# Shaping a minibinder for a Pasteurella outer membrane protein

An arginine sits in a loop at the edge of a broad, greasy sheet on our target, the 24 kDa outer membrane protein of Pasteurella multocida. A 64-residue minibinder lays its three helices across this site. Every structure and binding verdict here comes from computation rather than experiment.

Target sequence: IGNNNLIGVGVSAGNSIYQVKKKTAVEPFLMLDLSFGNFYMRGAAGLSELGYQHVFTPSFSTSLFLSPFDGAPIKRKDLKPGYDSIQDRKTQVAVGLGLDYDLSDLFNLPNTNISLEMKKGRRGFNSDITLTRTFMLTDKLSISPSFGLSYYSAKYTNYYFGIKKAELNKTKLKSVYHPKKAYSGHIALNSHYAITDHIGMGLSFSWETYSKAIKKSPIVKRSGEISSALNFYYMF

Starting binder: MTSEEDEEEFFKEMAEIYDEAEKDDDDDDEEEVVEAMAKLFKKFVTDGDAAKAVELFVKLFFEM

Predicted starting complex, target first:
Amino acid sequence: IGNNNLIGVGVSAGNSIYQVKKKTAVEPFLMLDLSFGNFYMRGAAGLSELGYQHVFTPSFSTSLFLSPFDGAPIKRKDLKPGYDSIQDRKTQVAVGLGLDYDLSDLFNLPNTNISLEMKKGRRGFNSDITLTRTFMLTDKLSISPSFGLSYYSAKYTNYYFGIKKAELNKTKLKSVYHPKKAYSGHIALNSHYAITDHIGMGLSFSWETYSKAIKKSPIVKRSGEISSALNFYYMF
Amino acid sequence: MTSEEDEEEFFKEMAEIYDEAEKDDDDDDEEEVVEAMAKLFKKFVTDGDAAKAVELFVKLFFEM
């Protein structure tokens, strides 16, 4: 029986690749990680997935899910003057397929997992492959470095980072932009500490860097983002 | 719970949420999507603690 359910709260701080007014955004967030049989509902910074998991072997599982807030949203009100003539970029509800493979037995890599996610919604397709290894430093403290690559279809990049004729102005947005497909790389370090049998805390750091098609968008200021988060959760 | 019938119904309702989001995205309210997903999860989760956690999560989400 796996009673690894949790609900929690946290605060994150990070920057944006967009031409935003605020250098650093600080946001509260909720955490949820629930499963009942094959059904699950998961969120690390809001609600990330609601889905169905199927375990084929002890090392291999798949999932089919909805992701309600997928994408790279930005509101015009948060952009600097001269960039605020754009329409809002909204999240998408995406349907996704996940593949998870534990590398411990076949490749003799303990506590090491590779995950693939593929998602599609109104704003376009994106996918991610991530390698994570977990180190149990004590019976209460774990650290999980991860490394991954993401792909973004041309439809996705055009919606979020493209510039349409209607969005042009006389200041910063003088010509249309129609990016092609793009990629990103990301690294994260997540740590967790069990304060009691039922209460834990987490500390997270991440860095993501985006390829040329995204970086060259007129509404993008930088090629990468850094974020950190502190959270507390109840395990039951 | 019967896994095959529950599985089929879950995927059917999942698809309905996706289809609604594709149609009404201009009028989409984040609260409506969260509520629909929470209702779907709770339909197949009859255990009290998990259902209560979903209810608390949704309540807190709407207050943030």

Helix 1 runs from target Tyr52 to that arginine, Arg122. Helix 2 covers the middle, around target Leu50, and helix 3 lies over target Leu30 and Phe236. Each candidate mutates the running best, which begins as the starting binder.

## Helix 3 and the amino terminus

The first candidate carries T2N, E7Q, D49E and F57Y. Binder Thr2 has no steady partner, Glu7 hydrogen-bonds to target Tyr52, Asp49 touches target Phe236, and Phe57 covers target Leu30, Met31, Leu32 and Leu47. Is the predicted effect on affinity positive, negative or null?

Positive, and all four mutations carry forward. Tyr57 adds a hydrogen bond to the target's Leu47 backbone, Asn2 bonds to its Asn38 backbone, and Gln7 rests on its Tyr52 without a bond. No single mutation can claim the gain.

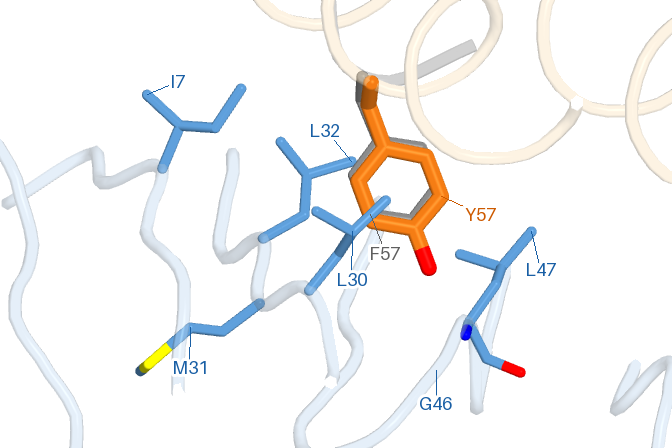
F57Y near Leu30, Leu32 and Leu47, with the old side chain gray, the new one orange and target residues blue. In every panel, a dashed line is a polar contact in that particular model; some don't hold up in repeat predictions, and the text doesn't count them.

Would you expect N2T, Q7E and E49A, at positions touching target Asn38, Tyr52 and Phe236 respectively, to loosen the binder's hold?

Yes, the predicted hold loosens, and the candidate is dropped. Thr2 loses its contacts, while Ala49 still meets target Phe236. Glu7 regains its bond to target Tyr52, so an extra hydrogen bond does not guarantee a better design.

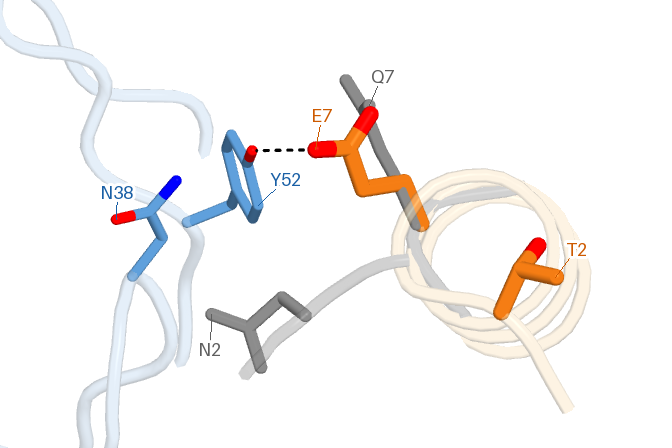
N2T and Q7E near target Asn38 and Tyr52, with the old binder laid onto the new pose.

## The arginine loop and the aromatic rim

Next come E22Q, V45T, T46S and F61L. Binder Glu22 hydrogen-bonds with target Arg122, Val45 and Thr46 touch target Phe36, and Phe61 meets target Phe69. Would this variant improve our hit?

Yes, a predicted improvement, and it becomes the running best. Gln22 bonds to the backbone of target Val93 as well as Arg122, plausibly because an amide both donates and accepts hydrogen bonds. Leu61 adds contact with target Leu30 and may also contribute.

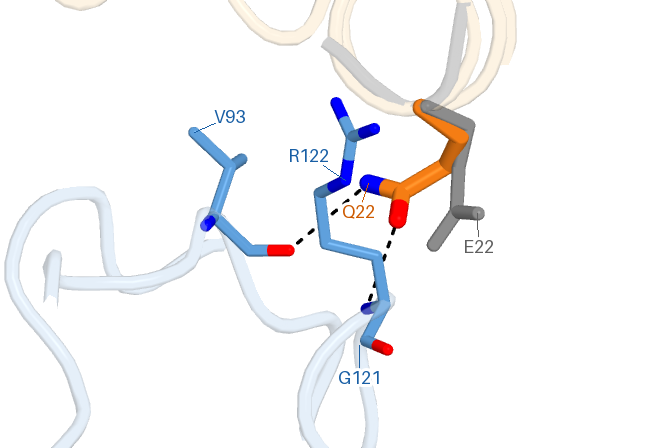
E22Q beside target Val93, Gly121 and Arg122.

Consider F11L, D27E, E31K and L61F. Binder Phe11 lies on target Tyr52 and Leu64, Asp27 on target Lys90, and Leu61 on target Leu30 and Phe69; Glu31 is free. Is this variant predicted to bind less or more avidly?

About equally avidly, so the running best stays. Leu11 only grazes its partners, Glu27 nears the like charge of target Asp88, and Phe61 trades target Leu30 for Gly46. New polar contacts elsewhere may compensate.

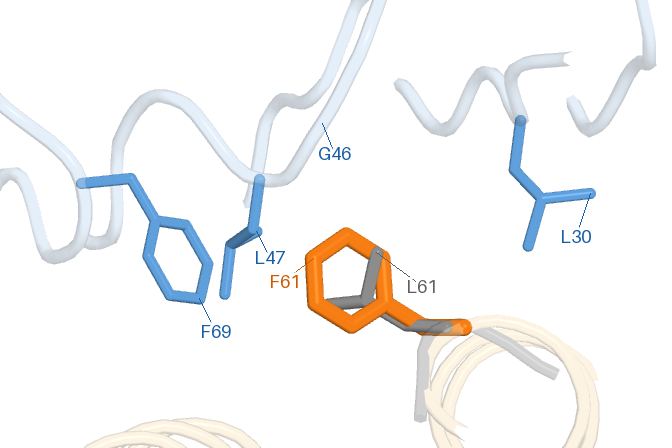
L61F near target Leu30, Gly46, Leu47 and Phe69.

## The middle of the sheet and its borders

Now take K23Q, V33F, M37F and T45M. Binder Lys23 skims target Arg122, Val33 touches target Val93, Met37 spans target Leu50, Leu66 and Pro68, and Thr45 meets target Phe36. Is the computed effect on affinity positive, negative or null?

Strongly negative, and nothing is kept. Both new rings retain the old partners, and Phe37 adds target Leu47, but binder Val34 loses target Pro68. The rigid rings may keep helix 2 from settling.

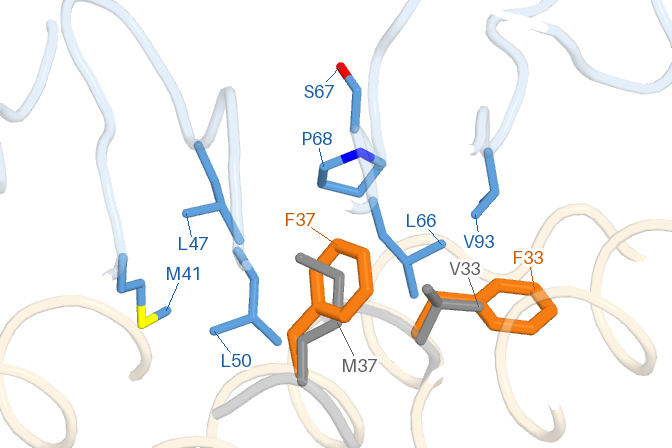
M37F and V33F among target Leu47, Leu50, Leu66, Pro68 and Val93.

Another candidate combines F11L, D26S and E30L. Binder Phe11 covers target Tyr52 and Leu64, Asp26 is free, and Glu30 touches target Phe69 while bonding to target Thr91. Would you expect a looser hold?

No, the modelled hold is about unchanged, and the running best stands. Leu30 keeps the ring contact without the hydrogen bond, and Leu11 again hardly reaches. Binder Asp27 gains a salt bridge to target Arg123, perhaps offsetting these losses.

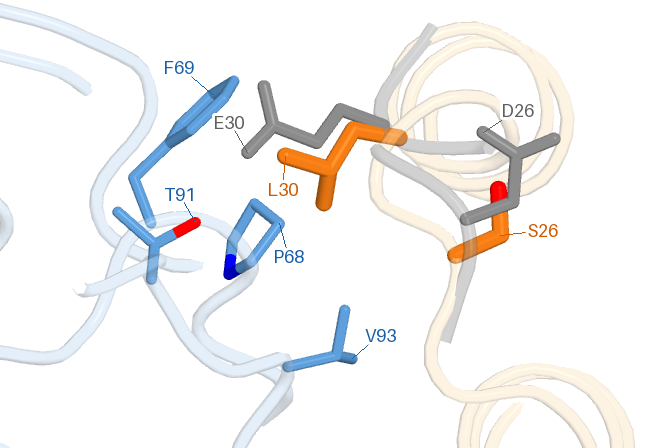
E30L and D26S with target Pro68, Phe69, Thr91 and Val93.

Try Q22D, F41W, Y57V and M64I. Binder Gln22 bonds to the target backbone, and Phe41 nestles among target Leu34, Phe39, Met41 and Leu50. Tyr57 and Met64 share target Leu30, with Tyr57 now bonded to target Ser48. Would this swap improve our hit?

No, a large predicted setback, so it is discarded. Asp22 loses the bond to target Val93, Val57 loses target Met31 and Ser48, and Ile64 has no lasting contact. Trp41 keeps the same neighbours despite its bulk. Shorter reach, crowding or both could be responsible.

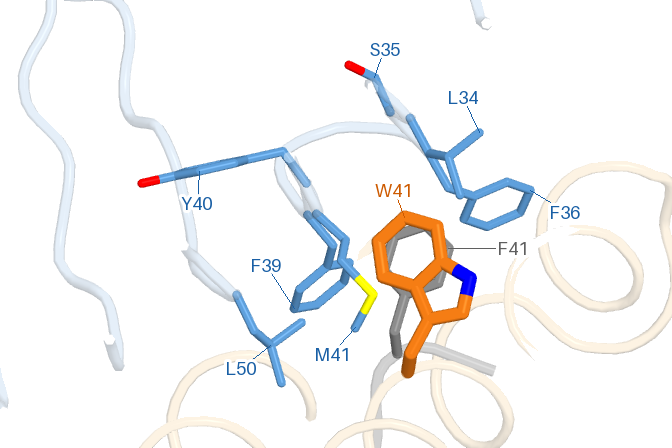
F41W among target Leu34, Phe39, Tyr40, Met41 and Leu50.

M37H, F41M and S46L alter both Met37 and Phe41, which share target Leu50, along with the serine on target Phe36. Does this variant bind less or more avidly in the prediction?

Far less avidly, and it is set aside. No reliable binding arrangement emerges, so there are no new contacts to read. A polar histidine and a lost aromatic ring probably suit this greasy centre poorly.

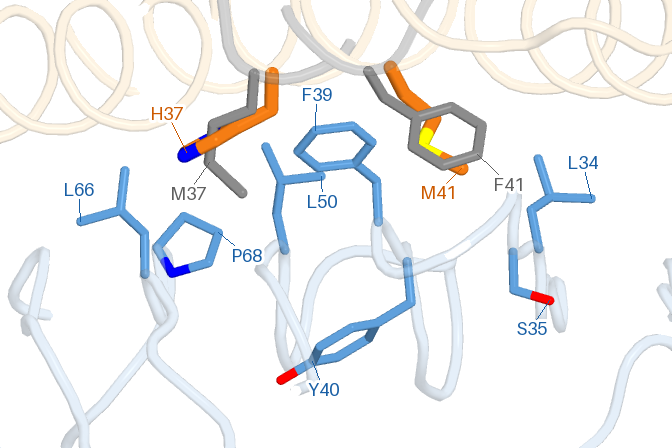
F41M and M37H with target Leu34, Phe39, Leu50, Leu66 and Pro68.

## The strands around helix 3

Turn to D27E, F44V, T45N and A50L, whose old side chains touch target Lys90, Phe39, Phe36 and Leu34 respectively. Is the predicted effect on affinity positive, negative or null?

Essentially null, so none is adopted. Leu50 extends to target Asn5, Phe36 and Phe236, while Val44 and Asn45 keep their partners. Binder Ser46 and Val54 lose nearby contacts, so the leucine may merely redistribute the packing.

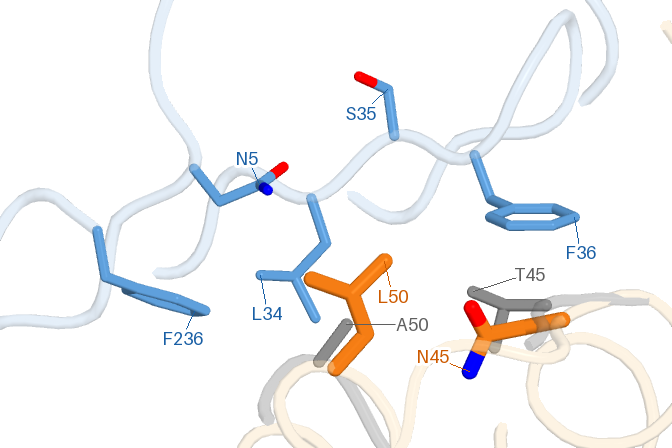
A50L and T45N near target Asn5, Leu34, Phe36 and Phe236.

N2T, E49D, Y57F and L61F all restore starting residues. Binder Asn2 is by now unpartnered, Glu49 touches target Phe236, Tyr57 bonds to target Ser48, and Leu61 meets target Leu30 and Phe69. Would you expect the hold to loosen?

No, the predicted hold is much the same, and the running best remains. Phe57 packs without the hydroxyl's bond, while Thr2 bonds to target Asn38. Binder Gln7 and Gln22 survive this reversal, which hints, without proof, that they contribute to the earlier gains.

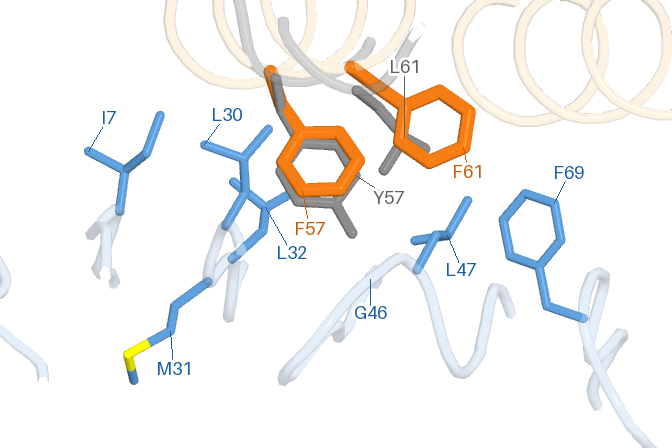
Y57F and L61F near target Leu30, Leu32, Leu47 and Phe69.

With F11N, A38M and A53L, one ring goes and two alanines grow. Binder Phe11 rests on target Tyr52 and Leu64, Ala38 brushes target Met41, and Ala53 sits against target Leu34 and Phe236. Would this improve our hit?

No, the computed setback is large, and the mutations are dropped. Asn11 and Met38 make only glancing contact. Leu53 exchanges target Leu34 for Ile7, and binder Glu49 leaves target Phe236. Polarity at position 11 or bulk at 53 may be the cost.

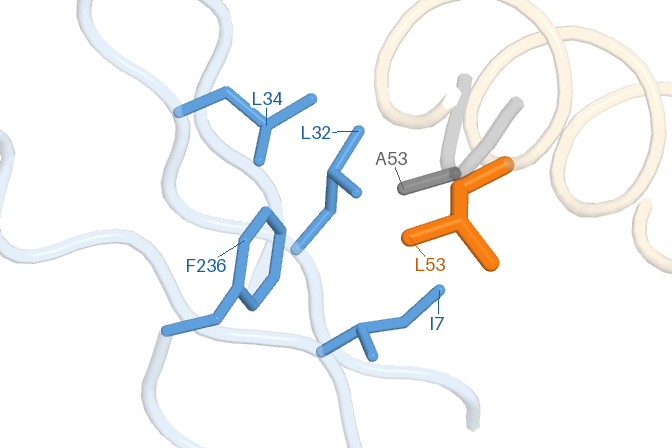
A53L among target Ile7, Leu32, Leu34 and Phe236.

## Around the target's Pro68 loop

Next are Q22F, M37L and A50W. Binder Gln22 bonds to the backbone of target Val93 and Arg122, Met37 lies across target Leu50, Leu66 and Pro68, and Ala50 touches target Leu34. Should we expect less or more avid binding?

Far less avid, by prediction, so the running best is retained. Phe22 cannot make the amide's hydrogen bonds, Leu37 adds target Leu47, and Trp50 reaches target Asn5 and Ser35. Lost bonds or a poorer fit may outweigh the added contacts.

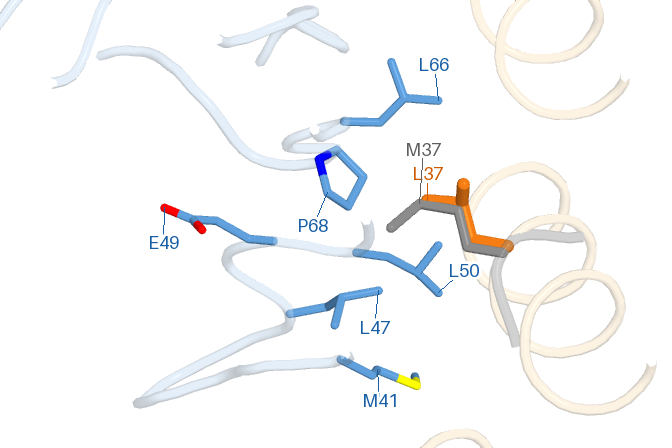
M37L among target Leu47, Leu50, Leu66 and Pro68.

M1S and S3P change residues with no steady partners, while E30L removes the glutamate that touches target Phe69 and bonds to target Thr91. Is their combined effect on modelled affinity positive, negative or null?

Slightly positive, and all three carry forward. Leu30 lies against target Pro68 and Phe69, a natural setting for a nonpolar side chain. E30L brings no gain in its earlier combination, however, so the credit is uncertain.

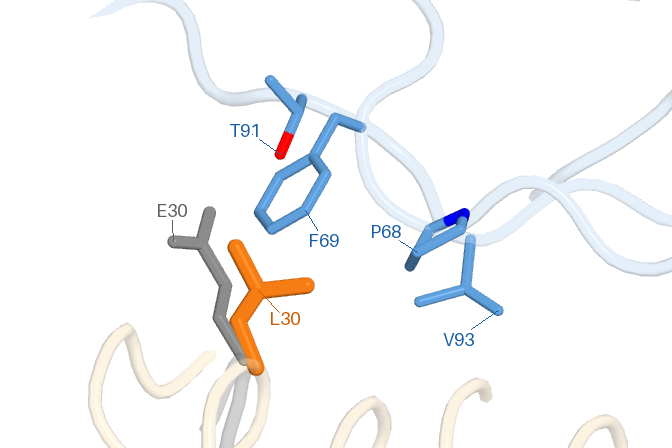
E30L beside target Pro68, Phe69, Thr91 and Val93.

D26S and E32K replace acids that make no regular target contact, and V33T replaces the valine on target Val93. Would you expect them to loosen the hold?

No, the computed hold scarcely changes, and they are left behind. Thr33 still meets target Val93, probably because threonine closely matches valine in shape. Ser26 only skims target Lys90, and Lys32 finds no partner.

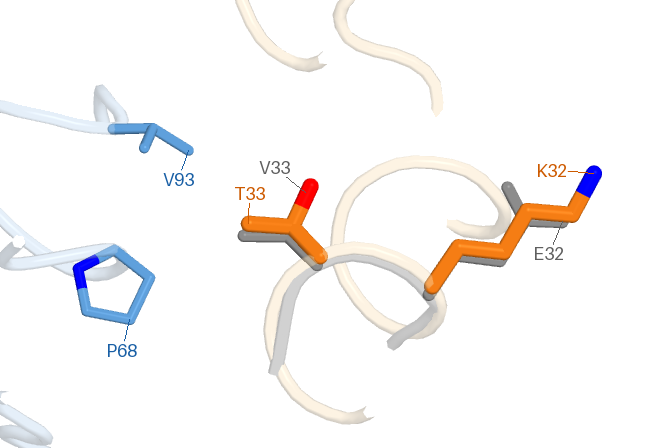
V33T and E32K with target Pro68 and Val93.

## The ends of helix 1 and their neighbours

Take E4P, F11L and A38K. Binder Glu4 is free, Phe11 lies on target Tyr52 and Leu64, and Ala38 grazes target Met41. Is this variant predicted to bind less or more avidly?

About equally avidly, so it is not taken up. Leu11 once more makes scant contact, and Pro4 and Lys38 add no firm ones. Every candidate carrying F11L comes out level, suggesting that this ring is dispensable.

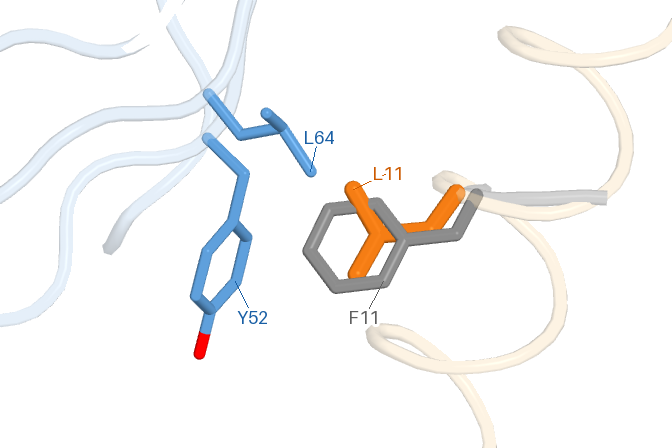
F11L beside target Tyr52 and Leu64.

Now consider Q7L, F11W, D25Q and V34L. Binder Gln7 and Phe11 share target Tyr52, Asp25 forms salt bridges with target Arg122 and Arg123, and Val34 touches target Pro68 and Phe69. Is the expected effect on affinity positive, negative or null?

Negative, and the running best stays. Leu7 and Trp11 keep their partners. Neutral Gln25 bonds to the target's Thr91 backbone but gives up the salt bridges, and Leu34 loses target Pro68. Lost charge pairing and disturbed packing are both plausible causes.

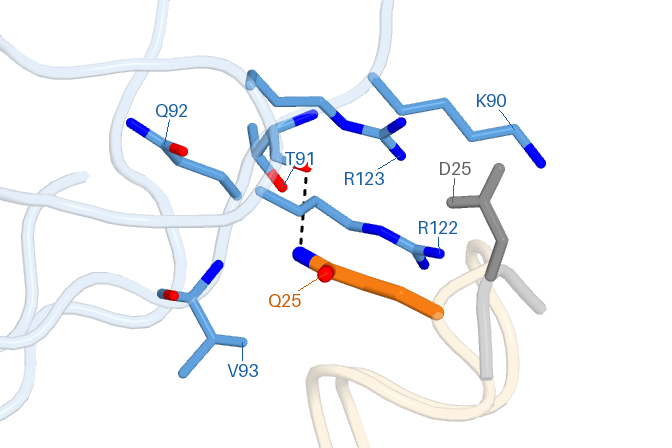
D25Q near target Thr91, Gln92, Arg122 and Arg123.

D25Y, F41W, S46L and L60F each enlarge a side chain. Binder Asp25 pairs with the target's loop arginines, Phe41 sits between target Leu34 and Leu50, Ser46 touches target Phe36, and Leu60 touches target Leu30. Would this swap improve our hit?

No, a large predicted setback, and it is rejected. Tyr25 loses the salt bridges. The other three keep their partners, but binder Ala50 and Ala53 lose target Leu34 and Phe236 respectively, suggesting that added bulk displaces helix 3.

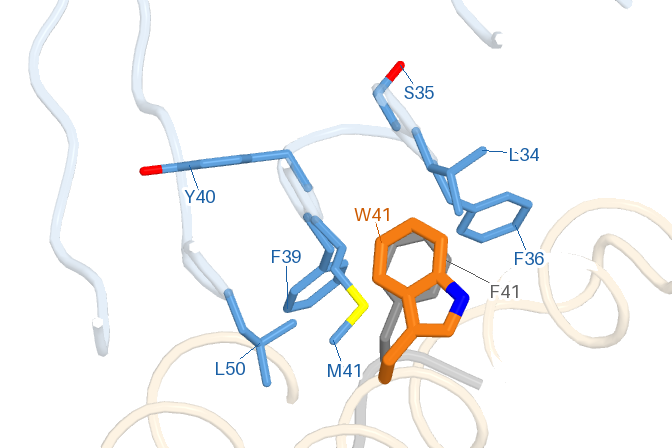
F41W with target Leu34, Ser35, Phe39, Met41 and Leu50.

## What this target wants

The best design overall carries M1S, T2N, S3P, E7Q, E22Q, E30L, V45T, T46S, D49E, F57Y and F61L. It is predicted to bind far better than the start, with a confidently modelled interface.

Final binder: SNPEEDQEEFFKEMAEIYDEAQKDDDDDDLEEVVEAMAKLFKKFTSDGEAAKAVELYVKLLFEM

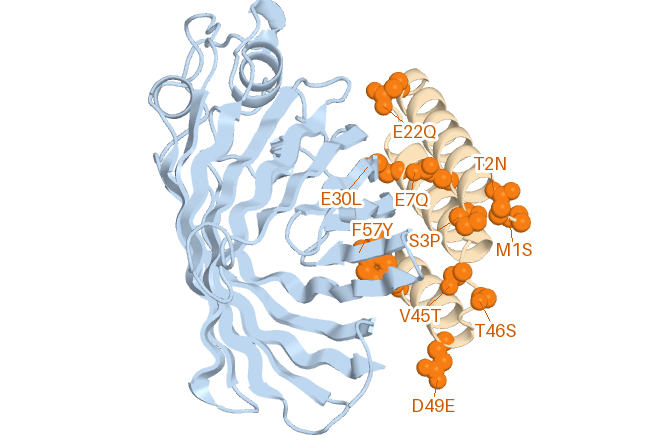
The final complex, with the target pale blue, the binder pale orange and side chains that differ from the start as orange spheres.

The predictions favor a hydrophobic centre, with binder Phe10, Met14, Tyr18, Met37 and Phe41 covering the sheet around target Phe39, Leu50 and Leu66. Every candidate that changes Met37 or Phe41 fares far worse, though always alongside other mutations. Nearby, they favor compact side chains at binder positions 33, 34 and 53, and either tyrosine or phenylalanine at 57. Leucine suits position 30 and is tolerated at 11.

At the edges, they favor Gln22 for bonding to the target backbone, Asp25 for pairing with target Arg122 and Arg123, and more tentatively Gln7 beside target Tyr52. They argue against removing the polar anchors at 22 and 25, putting polar groups in the greasy centre, and enlarging side chains that already fit.